# Mutating a minibinder against an EthD domain-containing protein

Target, an EthD domain-containing protein from Mycobacteriales: MARGMLIVESRPSSEDRRDEFDEWYVEVHMPEVLALDGFVSARRFRPLDGDGPYVSVYDMEGDDIGAIAKSMFAHARNGGFQMSDAMQFDPPPAMRVMELTTDLARAV

Starting design, a 93-residue minibinder: SKRSFLISLLFSVVRALAAAAQGPSPEASEELKREMKRFDEEYEKQPFDPDNELDIVSYYILILANQFLKYGSKSFFEDFSSLEEKVEELAAQ

In silico complex, binder last:
Amino acid sequence: MARGMLIVESRPSSEDRRDEFDEWYVEVHMPEVLALDGFVSARRFRPLDGDGPYVSVYDMEGDDIGAIAKSMFAHARNGGFQMSDAMQFDPPPAMRVMELTTDLARAV
Amino acid sequence: SKRSFLISLLFSVVRALAAAAQGPSPEASEELKREMKRFDEEYEKQPFDPDNELDIVSYYILILANQFLKYGSKSFFEDFSSLEEKVEELAAQ
Repeated sequence: MARGMLIVESRPSSEDRRDEFDEWYVEVHMPEVLALDGFVSARRFRPLDGDGPYVSVYDMEGDDIGAIAKSMFAHARNGGFQMSDAMQFDPPPAMRVMELTTDLARAV
Repeated sequence: SKRSFLISLLFSVVRALAAAAQGPSPEASEELKREMKRFDEEYEKQPFDPDNELDIVSYYILILANQFLKYGSKSFFEDFSSLEEKVEELAAQ
């Protein structure tokens, strides 16, 4: 069983819509992604400096991390997600799919 | 080859979307749905490639096409002309 992540960097469409963007992301979008097979948990980060993108990290588990990611892309393409124009689409969110190779904990 | 074929299918989706937006009709919507299905079926046969920008570009184009089918037009992307440019950039790689 492999483990991996989908990391997504996204921005609000404008500064005055930042709270709308974040609320939709947390209350609508992340739960919809987590409902898909192979997605097991998620974490979300705001930029400390206020100028960078938000980051969402979705943890994945399954036999084929790439297949889990492709299934999510297909779900989106088929209109499966409730999208919001409070998220900037030009440029689009940056996405990366990665496999876990090392899982170390702080000793002691 | 496989990438070129997928890109040609993606061009077909963009052209069908542009045609449906210019002259809306049930026939235009059904053609758009057909082209989207052709792309999706062929795309799902391919192994995942993390360096393949096709995943990103197709993701956003198909989201826009679905929003058009559900809501009529333009709620997220106000300029359809940029879609062909994005596909052309992908083809040039």

The target site spans a helix bearing Lys70, Phe73, Ala76 and Arg77, a loop region running from Gly79 through Met83 and Phe89 to Pro93, and a strand bearing Met95 and Arg96. The binder meets it with its second and third helices and the adjoining loops. All structures and binding changes described here are computed, not measured. Each variant is made from, and compared with, the best design so far, called the incumbent.

## 1. Y60K+L62V

Swapped into the incumbent, Y60K+L62V severely impairs predicted binding. Binder Tyr60 originally rests against target Phe89, Pro92 and Pro93 and hydrogen-bonds to the Pro93 backbone, while binder Leu62 lies against target Arg77. The variant cannot be placed reliably. Lost nonpolar packing is a plausible cause, but neither mutation can be singled out.

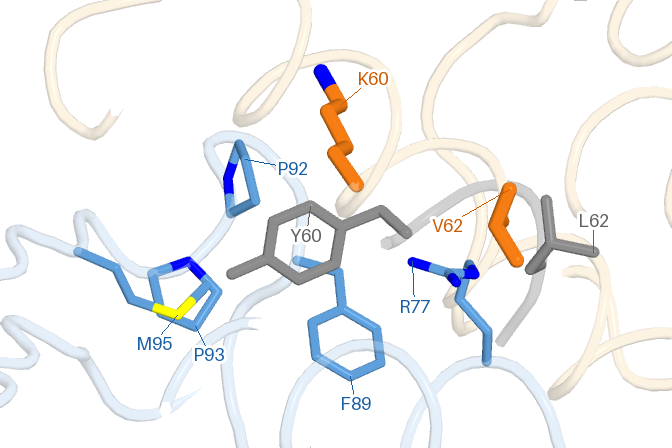
Y60K+L62V, with old side chains in gray, new ones in orange, and target Arg77, Phe89, Pro92, Pro93 and Met95 in blue. The close-ups each come from a single predicted structure, whose polar contacts are dashed; the description keeps to bonds found in a majority of the models.

## 2. D55E

The D55E variant, set against the incumbent, is predicted to be a roughly equivalent binder and is not kept. On the third helix, glutamate touches target Phe73 just as aspartate does. The charge is preserved, and the extra length appears to matter little.

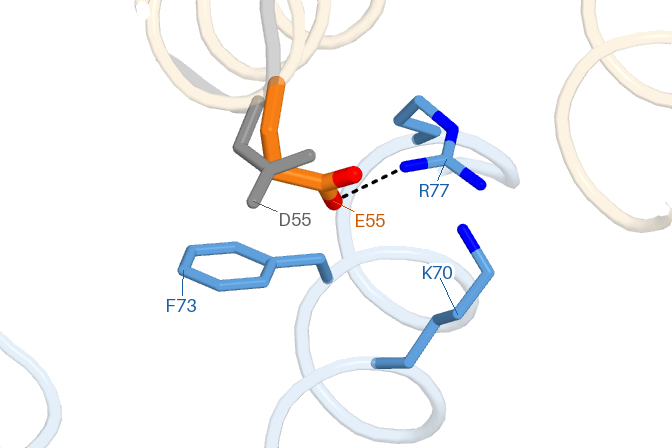
D55E with target Lys70, Phe73 and Arg77.

## 3. Y59K+L62R+S75N

Under Y59K+L62R+S75N, modelled binding is far worse. In the incumbent, Tyr59 covers target Phe73, Ala76 and Met95, Leu62 meets target Arg77, and the loop residue Ser75 only grazes target Asp85. No dependable complex emerges for the variant. New positive charges near the target's arginine may be unfavorable, though the mutations are not tested separately.

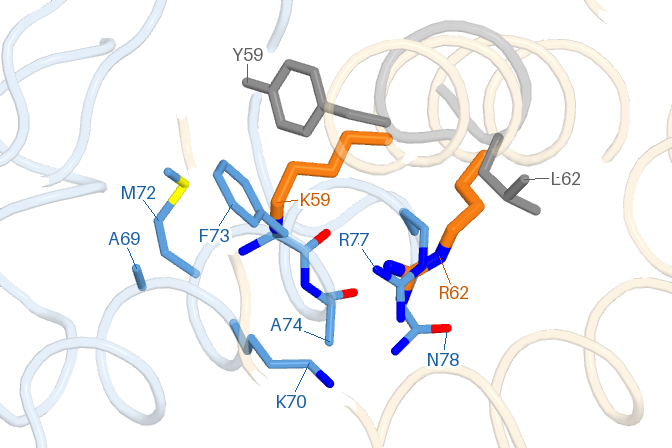
Y59K+L62R laid onto the earlier pose, with target Lys70, Phe73 and Arg77.

## 4. F76H

Introducing F76H does not appreciably alter predicted binding, and the incumbent stays. The binder's loop residue Phe76 contacts target Met83, Ser84, Asp85 and Phe89. Histidine retains only Asp85, adding a backbone hydrogen bond, and binder Phe77 now touches the same residue. These gains may offset the lost packing.

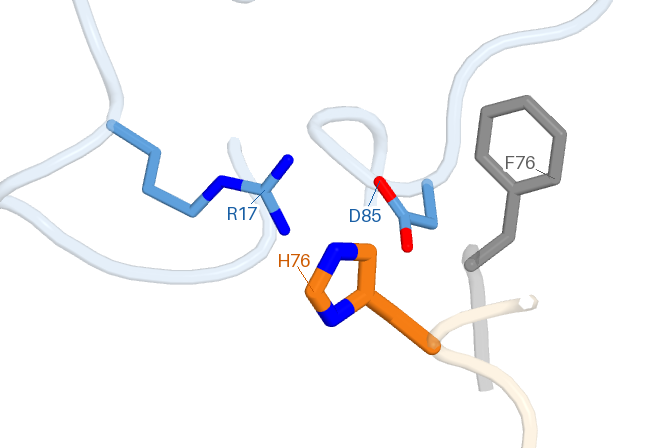
F76H with target Arg17 and Asp85, the old binder laid onto the new pose.

## 5. Y60P

The Y60P variant is expected to bind about as well as the incumbent and is not adopted. Proline still meets target Phe89 and Pro92 but gives up the packing and hydrogen bond with target Pro93. This suggests that position 60 can do without tyrosine's hydroxyl as long as some nonpolar contact remains.

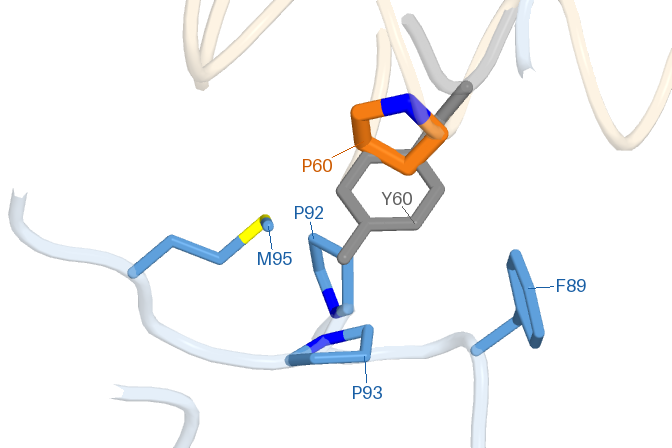
Y60P with target Phe89, Pro92, Pro93 and Met95.

## 6. L62K

Under L62K, predicted binding is worse. Leucine lies against target Arg77, whereas the lysine variant has no trustworthy placement. An arginine offers a hydrocarbon stem that suits leucine, but its charge would tend to repel lysine. Valine and arginine here also belong to losing variants, consistent with a preference for leucine's shape and neutrality.

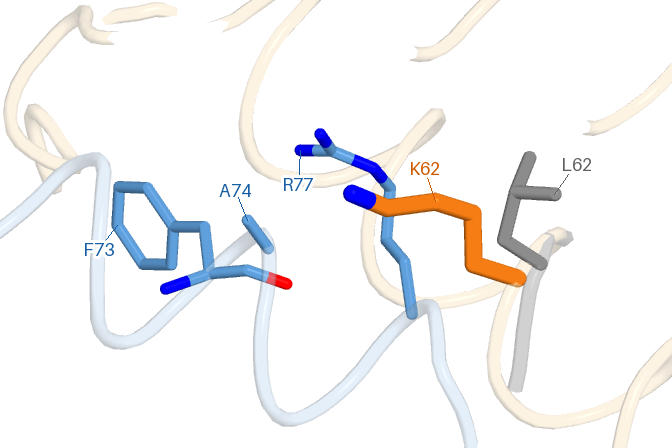
L62K laid onto the earlier pose, with target Phe73, Ala74 and Arg77.

## 7. Q46Y+N66Q

Swapped into the incumbent, Q46Y+N66Q leaves computed binding essentially unchanged and is not retained. Binder loop position 46 keeps its backbone hydrogen bond to target Lys70, which needs no particular side chain. On the third helix, Gln66 preserves the bond to the target Arg77 backbone and adds packing against target Arg77 and Asn78, without evident benefit.

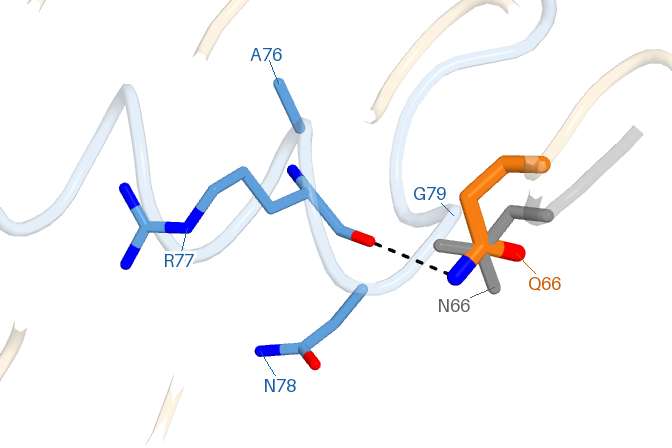
N66Q with target Ala76, Arg77, Asn78 and Gly79.

## 8. D51L

The D51L variant is predicted to be a much stronger binder and becomes the incumbent. Asp51, in the loop between the binder's second and third helices, has no stable target contact, whereas leucine rests against target Arg96. Although an acid might seem the natural partner for arginine, a nonpolar side chain apparently serves better, extending the interface along the target strand.

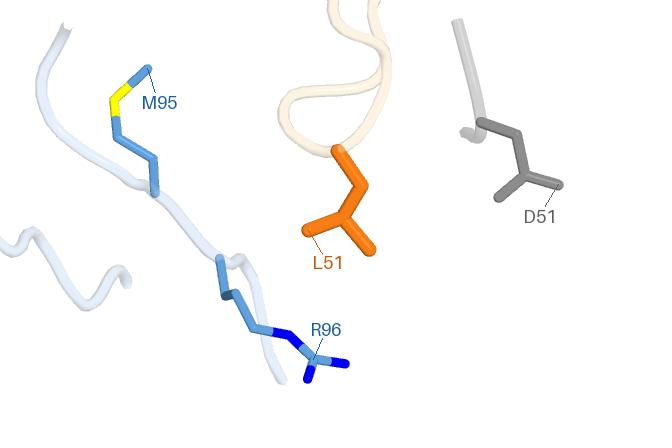
D51L with target Met95 and Arg96, the old binder laid onto the new pose.

## 9. Q67M

Under Q67M, modelled binding is far worse. In the new incumbent, Gln67 on the third helix touches target Met83 and hydrogen-bonds to its backbone. Methionine keeps the packing and reaches target Phe89 but cannot form that bond. The binder also shifts, separating its Pro50 from target Met95 and its Ile56 from target Pro92. A polar amide may help seat this helix.

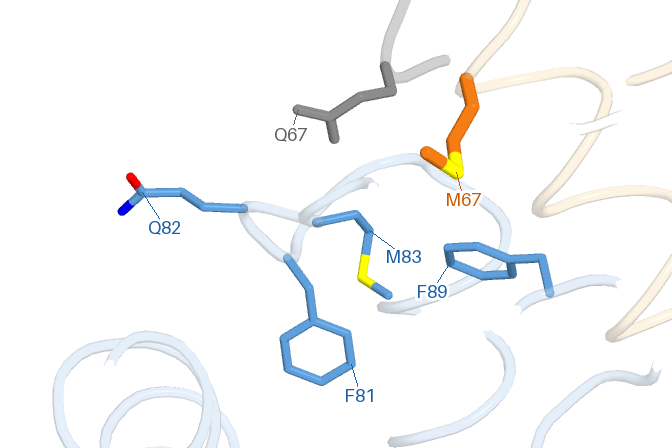
Q67M with target Phe81, Gln82, Met83 and Phe89.

## 10. D55G

Placed in the incumbent, D55G sharply impairs predicted binding. Neither residue contacts the target steadily in this background, so direct contacts do not explain the loss. Glycine may loosen the third helix, which the tolerated glutamate would not. Nearby, binder Pro50 and Ile56 lose their contacts with target Met95 and Pro92.

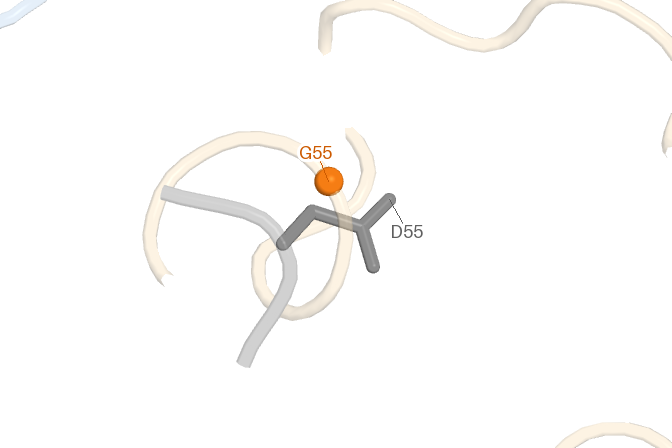
D55G, with no target residue near enough to be drawn.

## 11. Q67F+K86Y

The Q67F+K86Y variant, set against the incumbent, is computed to be a far weaker binder. It removes both the Gln67 hydrogen bond to target Met83 and a salt bridge from Lys86, on the binder's fourth helix, to target Asp90. Its position on the target is uncertain, and either loss, or the added aromatic bulk, could be responsible.

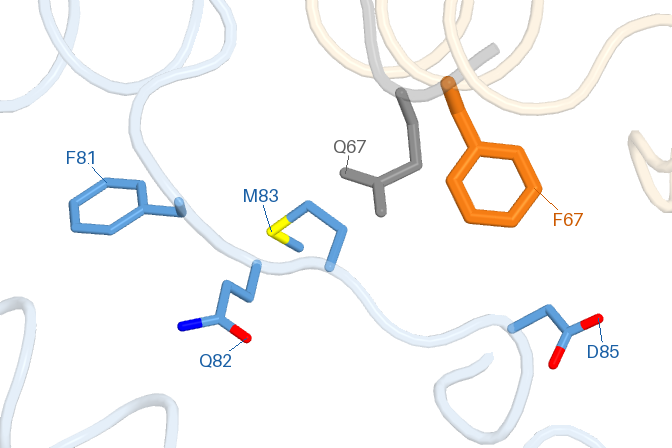
Q67F with target Phe81, Gln82, Met83 and Asp85.

## 12. N52E

Under N52E, predicted binding is much worse. Binder Asn52 has no persistent target contact and the variant yields no reliable complex, so contacts offer no explanation. Asparagine often stabilizes turns and might shape the loop that presents binder Leu51.

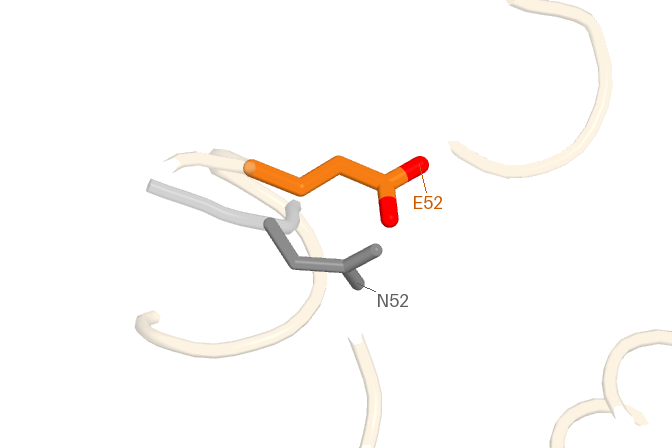
N52E, with no target residue close enough to show.

## 13. D40N

Swapped into the incumbent, D40N boosts predicted binding and is carried forward. On the second helix, the salt bridge from Asp40 to target Arg77 becomes a hydrogen bond from asparagine. A neutral amide costs less to withdraw from water than a carboxylate, which may outweigh the lost charge pairing.

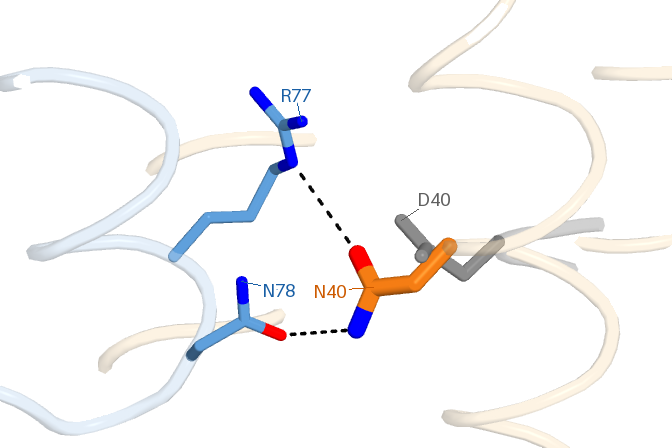
D40N with target Arg77 and Asn78.

## 14. S73N

The S73N variant is modelled as about equivalent to the incumbent, which stays. Neither serine nor asparagine at this binder loop position engages the target consistently. Binder Ser75 regains a hydrogen bond to target Asp85, lost with D40N, to no apparent advantage.

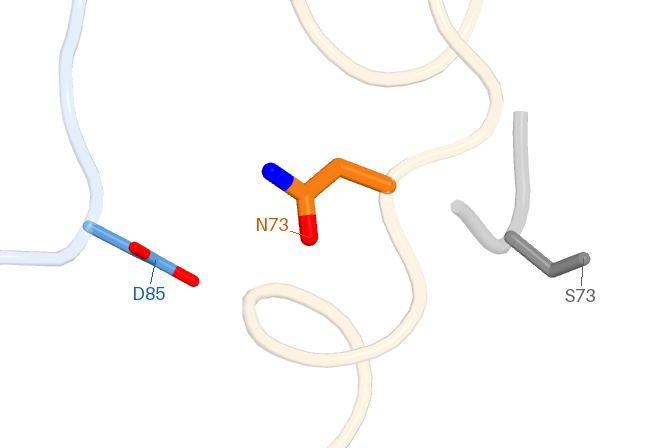
S73N with target Asp85, the old binder laid onto the new pose.

## 15. Y43F+Y60F

Under Y43F+Y60F, predicted binding is better, and both mutations are kept. Each removes a hydroxyl while preserving packing: binder Phe43 against target Arg77, and binder Phe60 against target Phe89, Pro92 and Pro93. Binder Glu44 gains a salt bridge to target Arg77, and binder Phe48 reaches target Met95. Less polar rings may suit these surfaces, though either mutation could account for the gain.

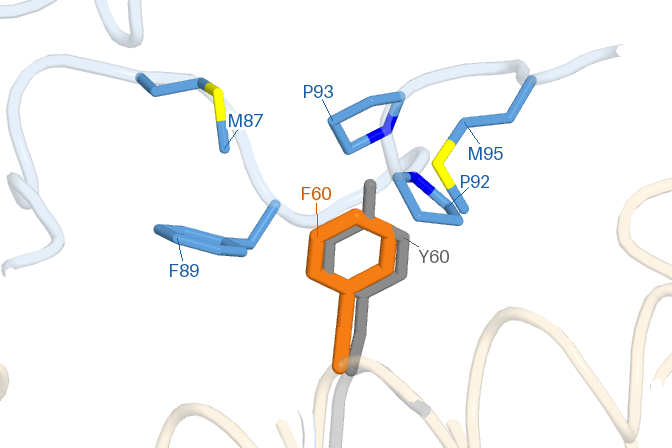
Y60F with target Met87, Phe89, Pro92, Pro93 and Met95.

## 16. Y59L+F60M+E89A

Added to the incumbent, Y59L+F60M+E89A improves computed binding, and all three are carried forward. Binder Leu59 keeps target Phe73, Ala76 and Arg77 but releases Met95, while binder Met60 retains phenylalanine's partners. Position 89, on the binder's fourth helix, has no steady contact before or after. Binder Glu44 and Gln46 gain backbone hydrogen bonds to target Lys70. Aliphatic side chains may let the helices settle more favorably, but the individual contributions are unknown.

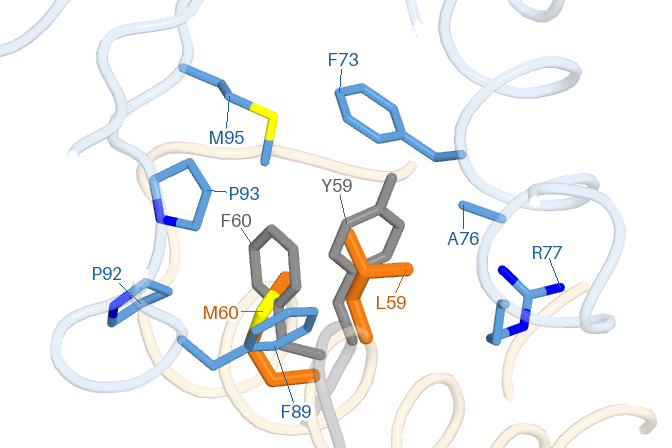
Y59L+F60M with target Phe73, Ala76, Arg77, Phe89, Pro92 and Pro93.

## 17. Q67M

The Q67M variant, set against the present incumbent, is predicted to be a weaker binder. Methionine extends the contact from target Met83 to Ser84, Asp85 and Phe89, but binder Leu51 leaves target Arg96 and the backbone bonds to target Lys70 disappear. Gln67 shows no hydrogen bond in this incumbent, so disturbed contacts elsewhere seem a better explanation for both Q67M results.

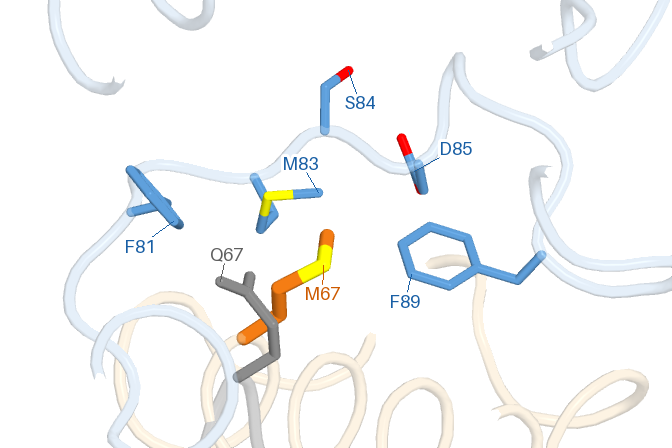
Q67M with target Met83, Ser84, Asp85 and Phe89.

## 18. F48T

Under F48T, modelled binding is worse. The binder's loop residue Phe48 leans on target Phe73, whereas threonine touches target Gly66 instead. Binder Leu51 picks up target Phe73 and Met95, but binder Asn40 and Glu44 lose their polar links to target Arg77. The large ring probably helps position the loop and the preceding helix.

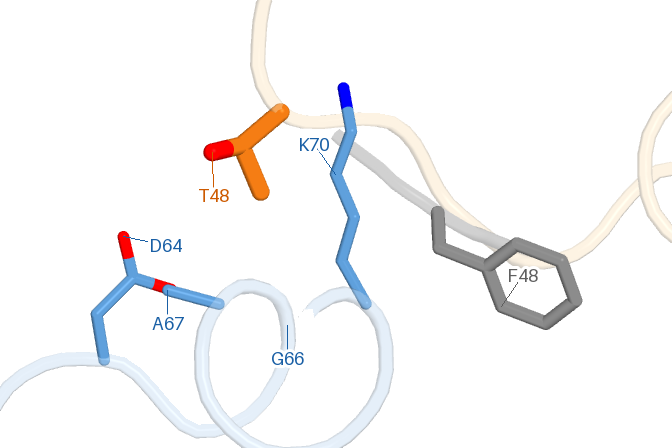
F48T with target Asp64, Gly66, Ala67 and Lys70, the old binder laid onto the new pose.

## 19. V57Y+Q67M+D79T

Swapped into the incumbent, V57Y+Q67M+D79T leaves predicted binding about the same and is not kept. Two previously unengaged binder positions join the interface: Tyr57, on the third helix, hydrogen-bonds to target Asp90 and touches Pro92, and Thr79, in a loop, meets target Phe89. Binder Met67 spreads across target Met83, Ser84 and Asp85. Since Q67M alone is unfavorable in this incumbent, one or both companions apparently compensate.

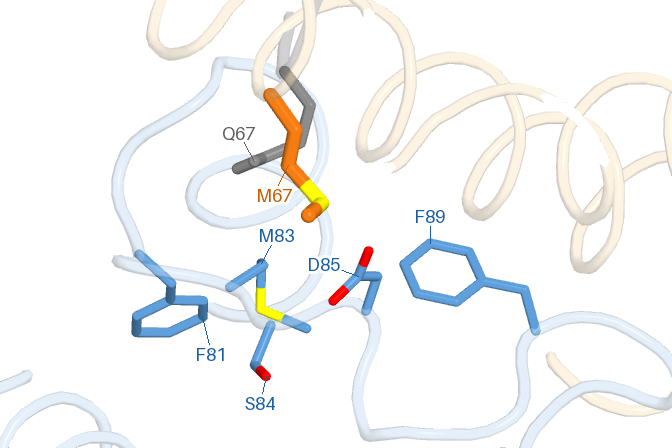
Q67M with target Phe81, Met83, Ser84, Asp85 and Phe89.

## The final design and what the target favors

The best design is variant 16, which differs from the start by D40N+Y43F+D51L+Y59L+Y60M+E89A. It is predicted to bind far better than the starting design, and its interface is modelled with confidence.

Final sequence: SKRSFLISLLFSVVRALAAAAQGPSPEASEELKREMKRFNEEFEKQPFDPLNELDIVSLMILILANQFLKYGSKSFFEDFSSLEEKVEALAAQ

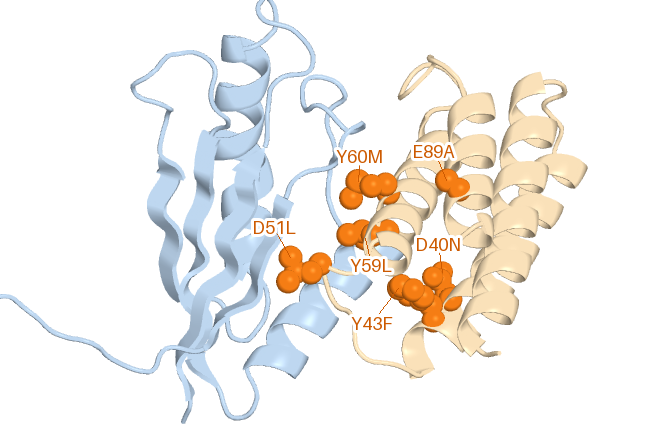
The final complex, with the target in pale blue, the binder in pale orange and side chains that differ from the start as orange spheres.

The predictions favor a largely nonpolar face on the binder's third helix, with Leu59, Leu62 and Ile63 covering target Phe73, Ala76 and Arg77. Position 60 suits a nonpolar residue such as methionine or phenylalanine against target Phe89, Pro92 and Pro93. In the preceding binder loop, they favor an aromatic ring at 48 against target Phe73 and leucine at 51 against target Arg96, the latter giving the largest predicted gain.

Around this core, target Arg77 is best met by a neutral amide at binder position 40, alongside binder Phe43, Glu44 and Asn66. The favored arrangement also keeps binder Gln67 against target Met83 and binder Lys86 paired with target Asp90.

The predictions disfavor positive charge at binder position 62, threonine at 48 and methionine introduced alone at 67, even though it touches more of the target. They also disfavor glutamate at 52 and glycine at 55, positions that seem to support the interface without steadily contacting it.